Q: The target is a bacterial UspA domain-containing protein.

Target sequence: MNIVVAYRKSHLHTKLLEEAIKQARTSEGTIHLITSLPGGPRQSVEELDESQNALDEAVQIVEKENIPCEAHLLVRGQSSGEDIVQFAQEHDAGLIIIGVEKKSKVGKFIMGSTAQHVVLQADCPVFTVK

Starting minibinder: MERKLFVLNEKKGLYLALDKGHTGYYIFLLKEDPETGFLYPEYSPGRNSDDSDEVINEMVNEAAEDYKELSPEEEELVKEKFSAFVR

A model of the two together, with the target as the first chain:
Amino acid sequence: MNIVVAYRKSHLHTKLLEEAIKQARTSEGTIHLITSLPGGPRQSVEELDESQNALDEAVQIVEKENIPCEAHLLVRGQSSGEDIVQFAQEHDAGLIIIGVEKKSKVGKFIMGSTAQHVVLQADCPVFTVK
Amino acid sequence: MERKLFVLNEKKGLYLALDKGHTGYYIFLLKEDPETGFLYPEYSPGRNSDDSDEVINEMVNEAAEDYKELSPEEEELVKEKFSAFVR
């Protein structure tokens, strides 16, 4: 089973990897770590380099657990949500794992546009990590 | 991370970057902003491959009509542009 992880530099990165490893063990799956960037003239090269380094480090963590892992840095001219869903379809993913940050003022939880798009448009189960 | 640069089309300002990671290469099409001269990432298919020149050639052929590999002197020039961009 192919497991897609919407990976980015954030405080959730440890939880994302731990959950991905757990799911891959249960399913004998392969982990695909993906980061989607907008690209174009305003794309910071520093942000590109940071994203590459974060992905490379994450691959090493997953491989240390003896789980097959591939990392992908996507610049395809579409929103991150669209990019994640399309990538998952292209790889026949059985699961998408995505981080969700709580932004609540009065007991309300607000899901970001990327996570909202993935949950609504994915053809496979979506596991949210918070 | 070690980066290799290829000139796809100098007149159009098109370059290919291969950054060697732990399990393979990150692959980017870079484009030169004609006003600033800085390179920026235009496209990446998300492939991270330890595969050979065949994968590189396939990406290059899809990205440009004409291309050539950088000479050592051209490679150093592109590195200088990229370094100035990262400041």
């Amino acid at each position: 089973m192919n497991i897609v992880v919407a990976y980015r530099k954030s405080h959730l990165h440890t939880k994302l990897l731990e959950e991905a490893i757990k799911q891959a063990r249960t399913s004998e799956g392969t982990i695909h770590l993906i980061t989607s960037l907008p690209g174009g003239p305003r794309q910071s090269v520093e942000e590109l380099d940071e994203s590459q380094n974060a992905l490379d480090e994450a691959v090493q963590i997953v491989e240390k657990e003896n789980i097959p892992c591939e990392a992908h840095l996507l610049v395809r001219g579409q929103s991150s949500g669209e990019d994640i869903v399309q990538f998952a379809q292209e790889h026949d993913a059985g699961l998408i794992i995505i981080g969700v940050e709580k932004k609540s003022k009065v007991g309300k939880f607000i899901m970001g546009s990327t996570a909202q798009h993935v949950v609504l448009q994915a053809d496979c189960p979506v596991f949210t990590v918070k | 991370m070690e980066r290799k640069l290829f000139v796809l089309n100098e007149k159009k300002g098109l370059y290919l970057a291969l950054d060697k990671g732990h399990t393979g290469y990150y692959i980017f099409l870079l484009k030169e902003d004609p006003e600033t001269g800085f390179l920026y990432p235009e496209y990446s298919p998300g492939r991270n491959s330890d595969d050979s020149d065949e994968v590189i050639n396939e990406m290059v052929n899809e990205a440009a009509e004409d291309y050539k590999e950088l000479s050592p002197e051209e490679e150093e020039l592109v590195k200088e542009k990229f370094s100035a961009f990262v400041r």

All structures and binding effects here are computed predictions, with no experiment behind them.

What does Tyr40→Asn/Ser44→Val do to the binder?

A: Binder Tyr40 packs against target Gly40 and Pro41, while Ser44 hydrogen-bonds to the backbone of target Leu73 and Val75. The pair is predicted to weaken binding sharply, leaving no reliable pose. Losing either the ring or the serine hydroxyl could be responsible.

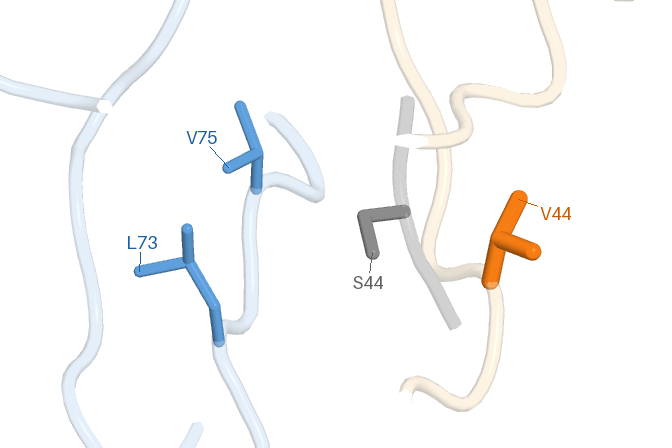
Ser44→Val near target Leu73 and Val75, with the old side chain gray, the new one orange and target residues blue. The close-ups each come from a single predicted structure, whose polar contacts are dashed; a bond that most other predictions lack is treated as absent in the text.

Q: What about Tyr40→Leu alone?

A: This replaces the ring resting on target Gly40 and Pro41. Predicted binding is far weaker, and the placement becomes uncertain. Leucine is hydrophobic but probably lacks the flat face that suits glycine and proline.

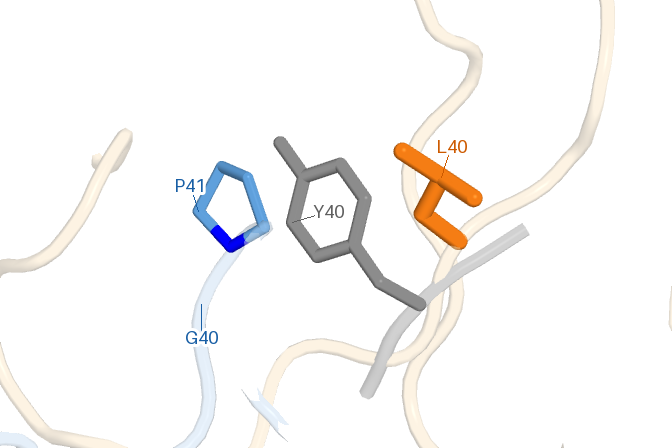
Tyr40→Leu overlaid on the earlier pose, beside target Gly40 and Pro41.

Q: And Tyr40→Glu?

A: An acid takes the ring's place against the same target loop. That is predicted to weaken binding greatly, with no dependable pose. A carboxylate seems a poor substitute for aromatic packing.

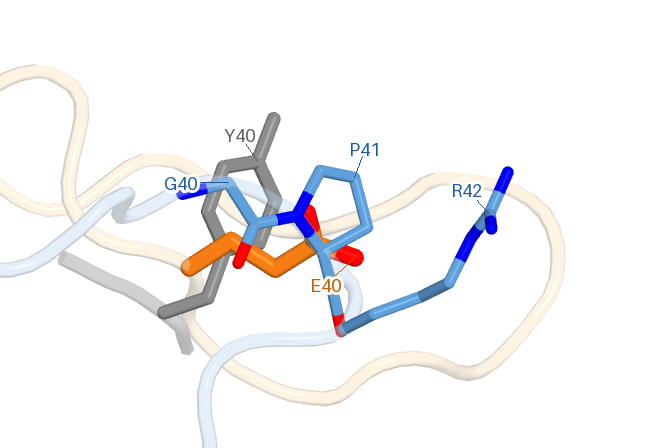
Tyr40→Glu overlaid on the earlier pose, near target Gly40, Pro41 and Arg42.

Q: How does Tyr40→Met fare?

A: The ring on target Gly40 and Pro41 becomes a flexible chain. Modeled binding falls steeply, and no clear docking emerges. Methionine's adaptability apparently cannot replace a broad, rigid surface.

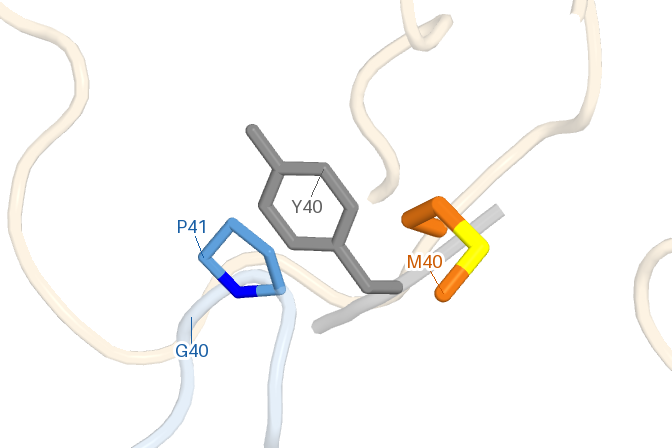
Tyr40→Met overlaid on the earlier pose, beside target Gly40 and Pro41.

Q: What happens with Tyr40→Leu/Arg47→Ser?

A: Besides the tyrosine's loop contact, this changes binder Arg47, which only grazes target His72. The candidate is predicted to bind far more weakly and has no trustworthy pose. Tyr40→Leu does that alone, so the serine offers no evident rescue.

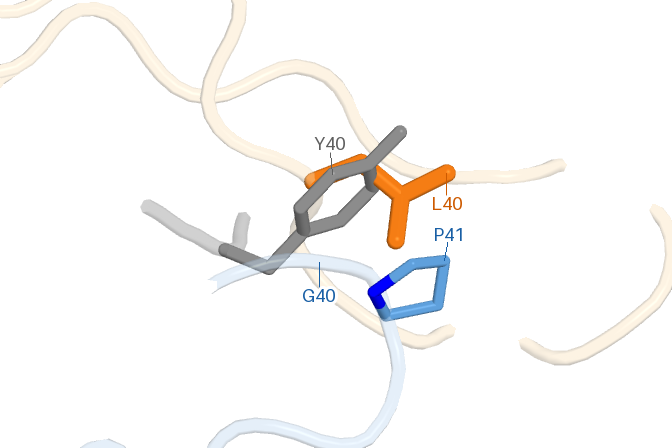
Tyr40→Leu overlaid on the earlier pose, with target Gly40 and Pro41.

Q: What about Asp33→Val/Gly46→Trp?

A: Binder Asp33 brushes target Pro41, and Gly46 hydrogen-bonds through its backbone to target His72. Together the mutations are predicted to weaken binding, and the pose is unresolved. Tryptophan might crowd the binder's loop, but the two effects cannot be separated. The starting sequence remains the working design.

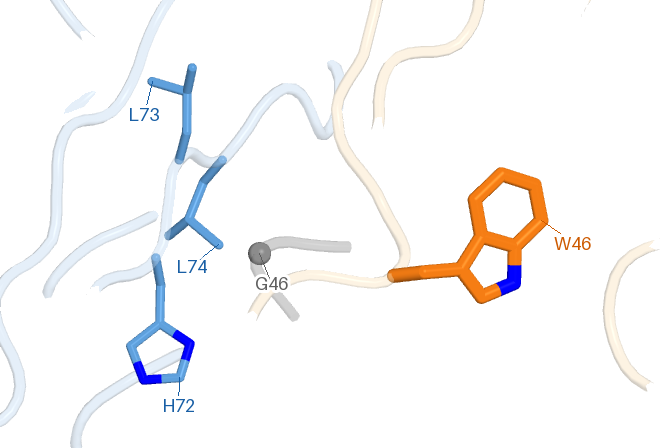
Gly46→Trp overlaid on the earlier pose, near target His72, Leu73 and Leu74.

Q: What does Ala17→Arg/Gly21→Arg/Thr23→Asn do?

A: Binder Ala17 has no steady contact, Gly21 skims target Asp56, and Thr23 packs against target Val59. The trio is predicted to strengthen binding and becomes the working design. Arg17 forms a salt bridge with target Asp49. Arg21 forms another with target Asp56 and hydrogen-bonds to Gln52 and Asn53 on the same helix.

Asn23 makes only glancing contacts, while binder Met1 loses its packing and His22 its backbone bond to target Asp56. Matching an acidic helix with positive charges plausibly outweighs those losses, though no single mutation can be credited.

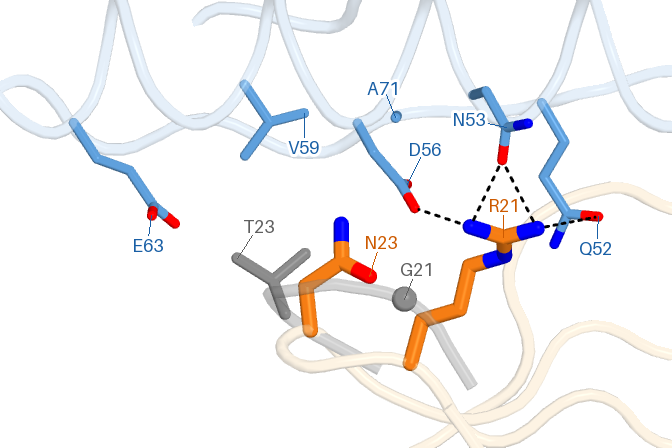
Gly21→Arg/Thr23→Asn near target Gln52, Asn53, Asp56, Val59, Glu63 and Ala71.

Q: On that background, what about Tyr26→His/Leu39→Trp/Gly46→Gln?

A: Binder Tyr26 packs against target Gln52 and hydrogen-bonds to the backbone of target Ala71. Leu39 lightly touches target Val45, and Gly46 the target strand from His72 to Leu74. This set is predicted to weaken binding. His26 hydrogen-bonds to target Gln52 but loses both tyrosine contacts, while Trp39 and Gln46 stay peripheral. The smaller ring may be the cost, though it is not isolated.

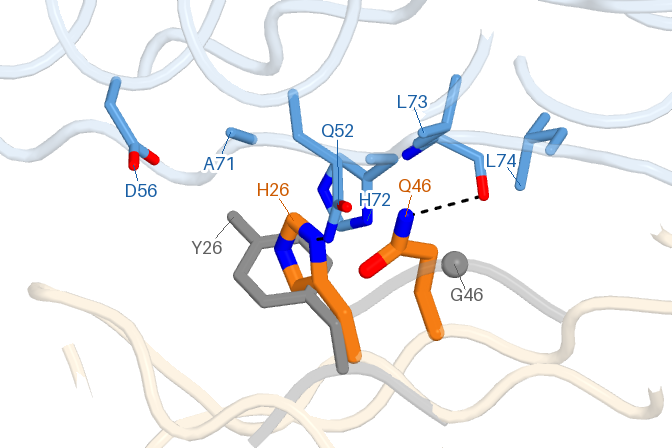
Tyr26→His/Gly46→Gln near target Gln52, Asp56 and Ala71 through Leu74.

Q: And Gly46→Lys by itself?

A: The glycine just grazes target His72, Leu73 and Leu74. Binding is predicted to weaken. Lysine grazes the same residues without finding a charged partner, and binder Arg17 gains a hydrogen bond to target Gln52. These contacts do not explain the decline.

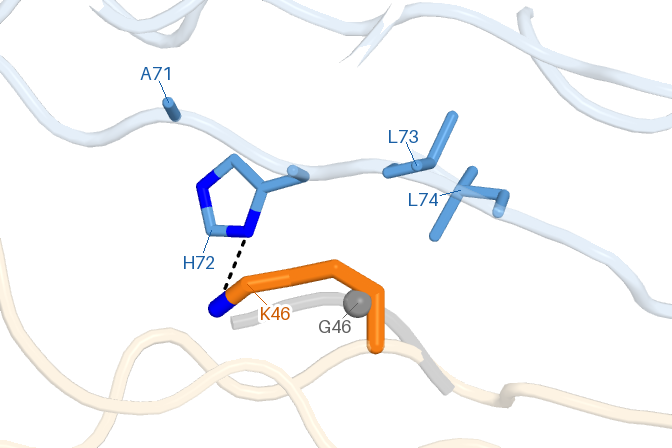
Gly46→Lys beside target Ala71, His72, Leu73 and Leu74.

Q: How does Tyr40→Met behave in the working design?

A: The tyrosine still rests on target Gly40 and Pro41. Replacing it is again predicted to weaken binding severely, with no settled pose. The added arginines apparently cannot compensate for the ring.

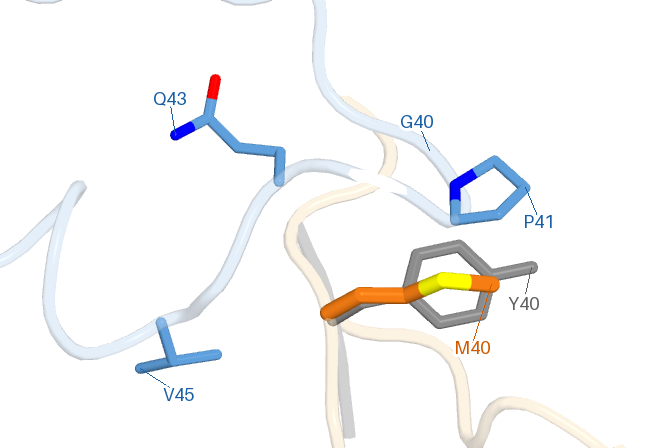
Tyr40→Met near target Gly40, Pro41, Gln43 and Val45.

Q: What about the binder's Pro41→Lys?

A: This proline shares a backbone hydrogen bond with target Gly40 and packs against target Gln43 and Leu48. The prediction is much weaker binding and an uncertain arrangement. Proline probably both fits this spot and holds the backbone in shape for that bond.

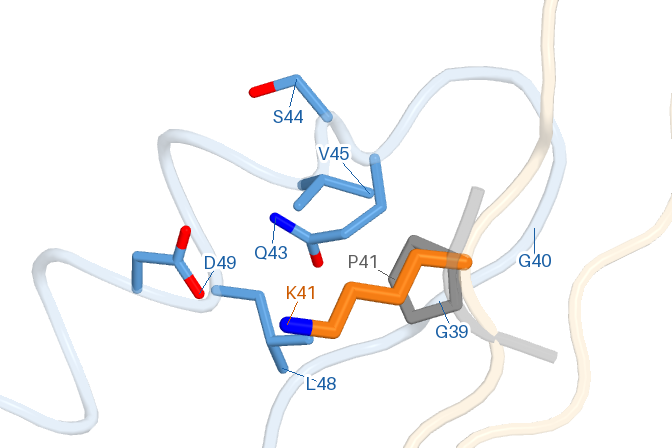
Pro41→Lys overlaid on the earlier pose, near target Gly39, Gly40, Gln43, Ser44, Val45, Leu48 and Asp49.

Q: What does His22→Arg/Tyr43→Glu do?

A: Binder His22 hydrogen-bonds to target Glu63, and Tyr43 packs against target Arg76. The pair is predicted to weaken binding greatly, without a credible pose. Both new charges look complementary on paper, so shape may matter more here, though either mutation could be responsible.

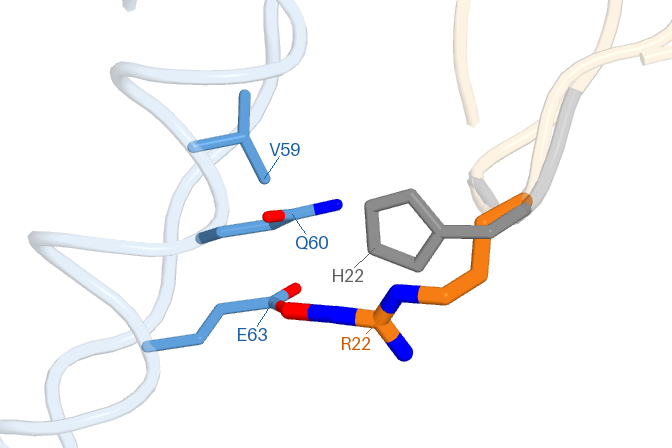
His22→Arg near target Val59, Gln60 and Glu63.

Q: And Tyr40→Leu in the working design?

A: Once more the ring leaves target Gly40 and Pro41. Predicted binding drops heavily, and the docking is unclear. The same result in both backgrounds suggests that hydrophobicity alone is insufficient here.

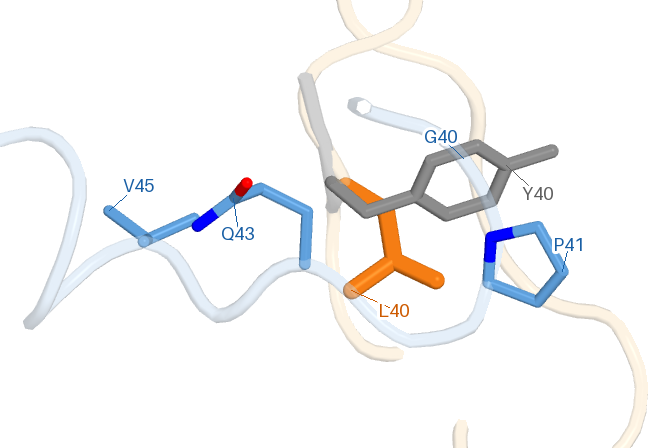
Tyr40→Leu near target Gly40, Pro41, Gln43 and Val45.

Q: What happens with Phe38→Arg?

A: Binder Phe38 has no lasting contact with the target. The mutation is predicted to strengthen binding and joins the working design. Arg38 reaches target Glu46 in a salt bridge, probably turning an idle position into a useful one.

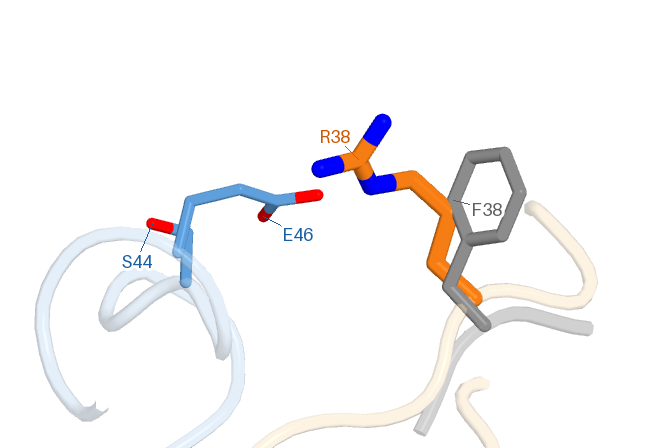
Phe38→Arg near target Ser44 and Glu46.

Q: What about Lys68→Pro?

A: Binder Lys68 lies in a loop with no steady target contact. Binding is predicted to strengthen, so this is carried forward too. Pro68 makes no steady contact either, but binder Pro41 gains packing against target Ser44 and Val45. The effect seems indirect, perhaps through a stiffer loop.

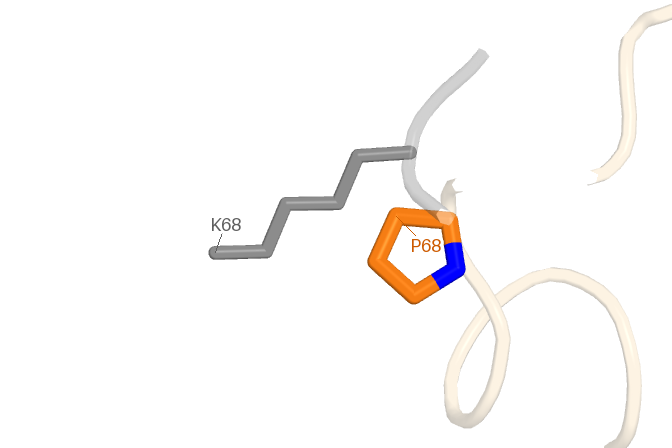
Lys68→Pro with the old binder overlaid on the new pose and no target residue close enough to draw.

Q: And Asn48→Lys?

A: Binder Asn48 lightly touches target Glu70, Ala71 and His72. Predicted binding is essentially unchanged, so the working design keeps asparagine. Lys48 finds no steady partner. Binder Asn23 gains backbone hydrogen bonds to target Cys69 and Ala71 and packs against Glu70, while binder Pro41 loses its new packing. These shifts may cancel.

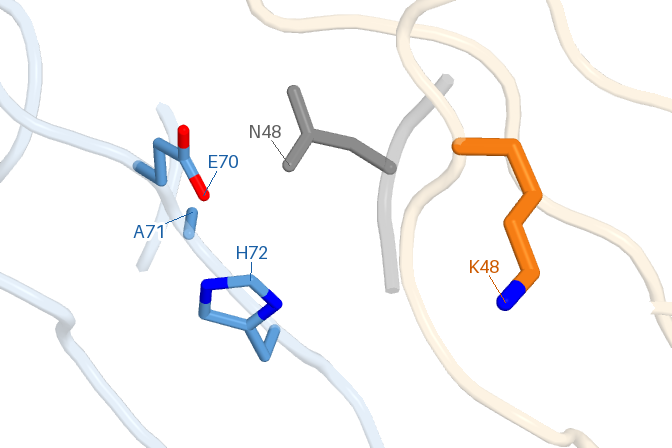
Asn48→Lys near target Glu70, Ala71 and His72.

Q: What does Gly46→Lys/Ser52→Pro do?

A: Binder Gly46 now has a backbone hydrogen bond to target His72, and Ser52, in the first helix, has no steady contact. The pair is predicted to strengthen binding and is kept. Lys46 packs against target Arg76 and forms a salt bridge with target Glu90, while Pro52 stays off the interface. Binder Arg17, Asp19 and Arg21 gain hydrogen bonds to target Gln52, while Tyr26 and Ser44 lose theirs to the backbone of target Ala71 and Leu73, respectively.

Gly46→Lys alone is predicted to weaken the earlier design, so its value seems to depend on context. Pro52, or the intervening Arg38 and Pro68, may help it reach the glutamate.

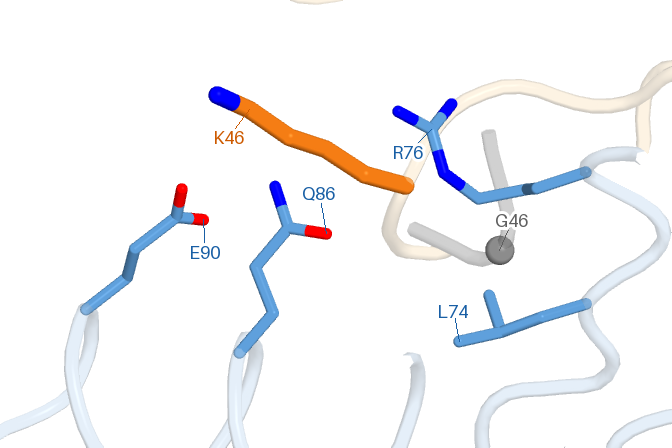
Gly46→Lys with the old binder overlaid on the new pose, near target Leu74, Arg76, Gln86 and Glu90.

Q: Which design is best overall?

A: That last candidate, carrying Ala17→Arg/Gly21→Arg/Thr23→Asn/Phe38→Arg/Gly46→Lys/Ser52→Pro/Lys68→Pro. It is predicted to bind far more strongly than the start, with a confidently modeled interface.

Final sequence: MERKLFVLNEKKGLYLRLDKRHNGYYIFLLKEDPETGRLYPEYSPKRNSDDPDEVINEMVNEAAEDYPELSPEEEELVKEKFSAFVR

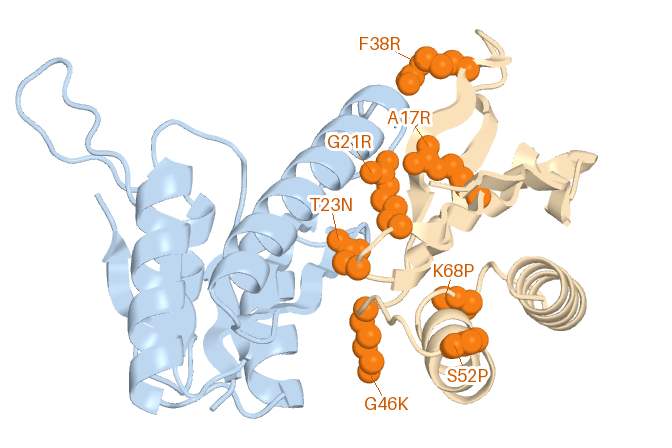
The final complex, with the target pale blue, the binder pale orange and side chains that differ from the start as orange spheres.

Q: What does this target want from a binder?

A: The predictions favor keeping binder Tyr40 and Pro41 against the target loop around Gly40. In the best model, the binder's aromatic Tyr26 and Phe28 cover target Gln52 and Leu73, Tyr43 meets target Arg76, and Ser44 pairs with the backbone of target Val75. Binder His22 hydrogen-bonds to target Glu63.

Around that core, they favor long, positive side chains that reach a partner: binder Arg3 and Arg17 to target Asp49, Arg21 to target Asp56, and Lys46 to target Glu90. Arg38 is also favored, though it ends up bonding to the backbone of target Pro41 and Gln43 instead of Glu46. Proline away from the interface, as at binder position 68, can help.

They argue against replacing Tyr40 with aliphatic or acidic residues, putting lysine at binder position 41, or trading established contacts for charges that merely look complementary.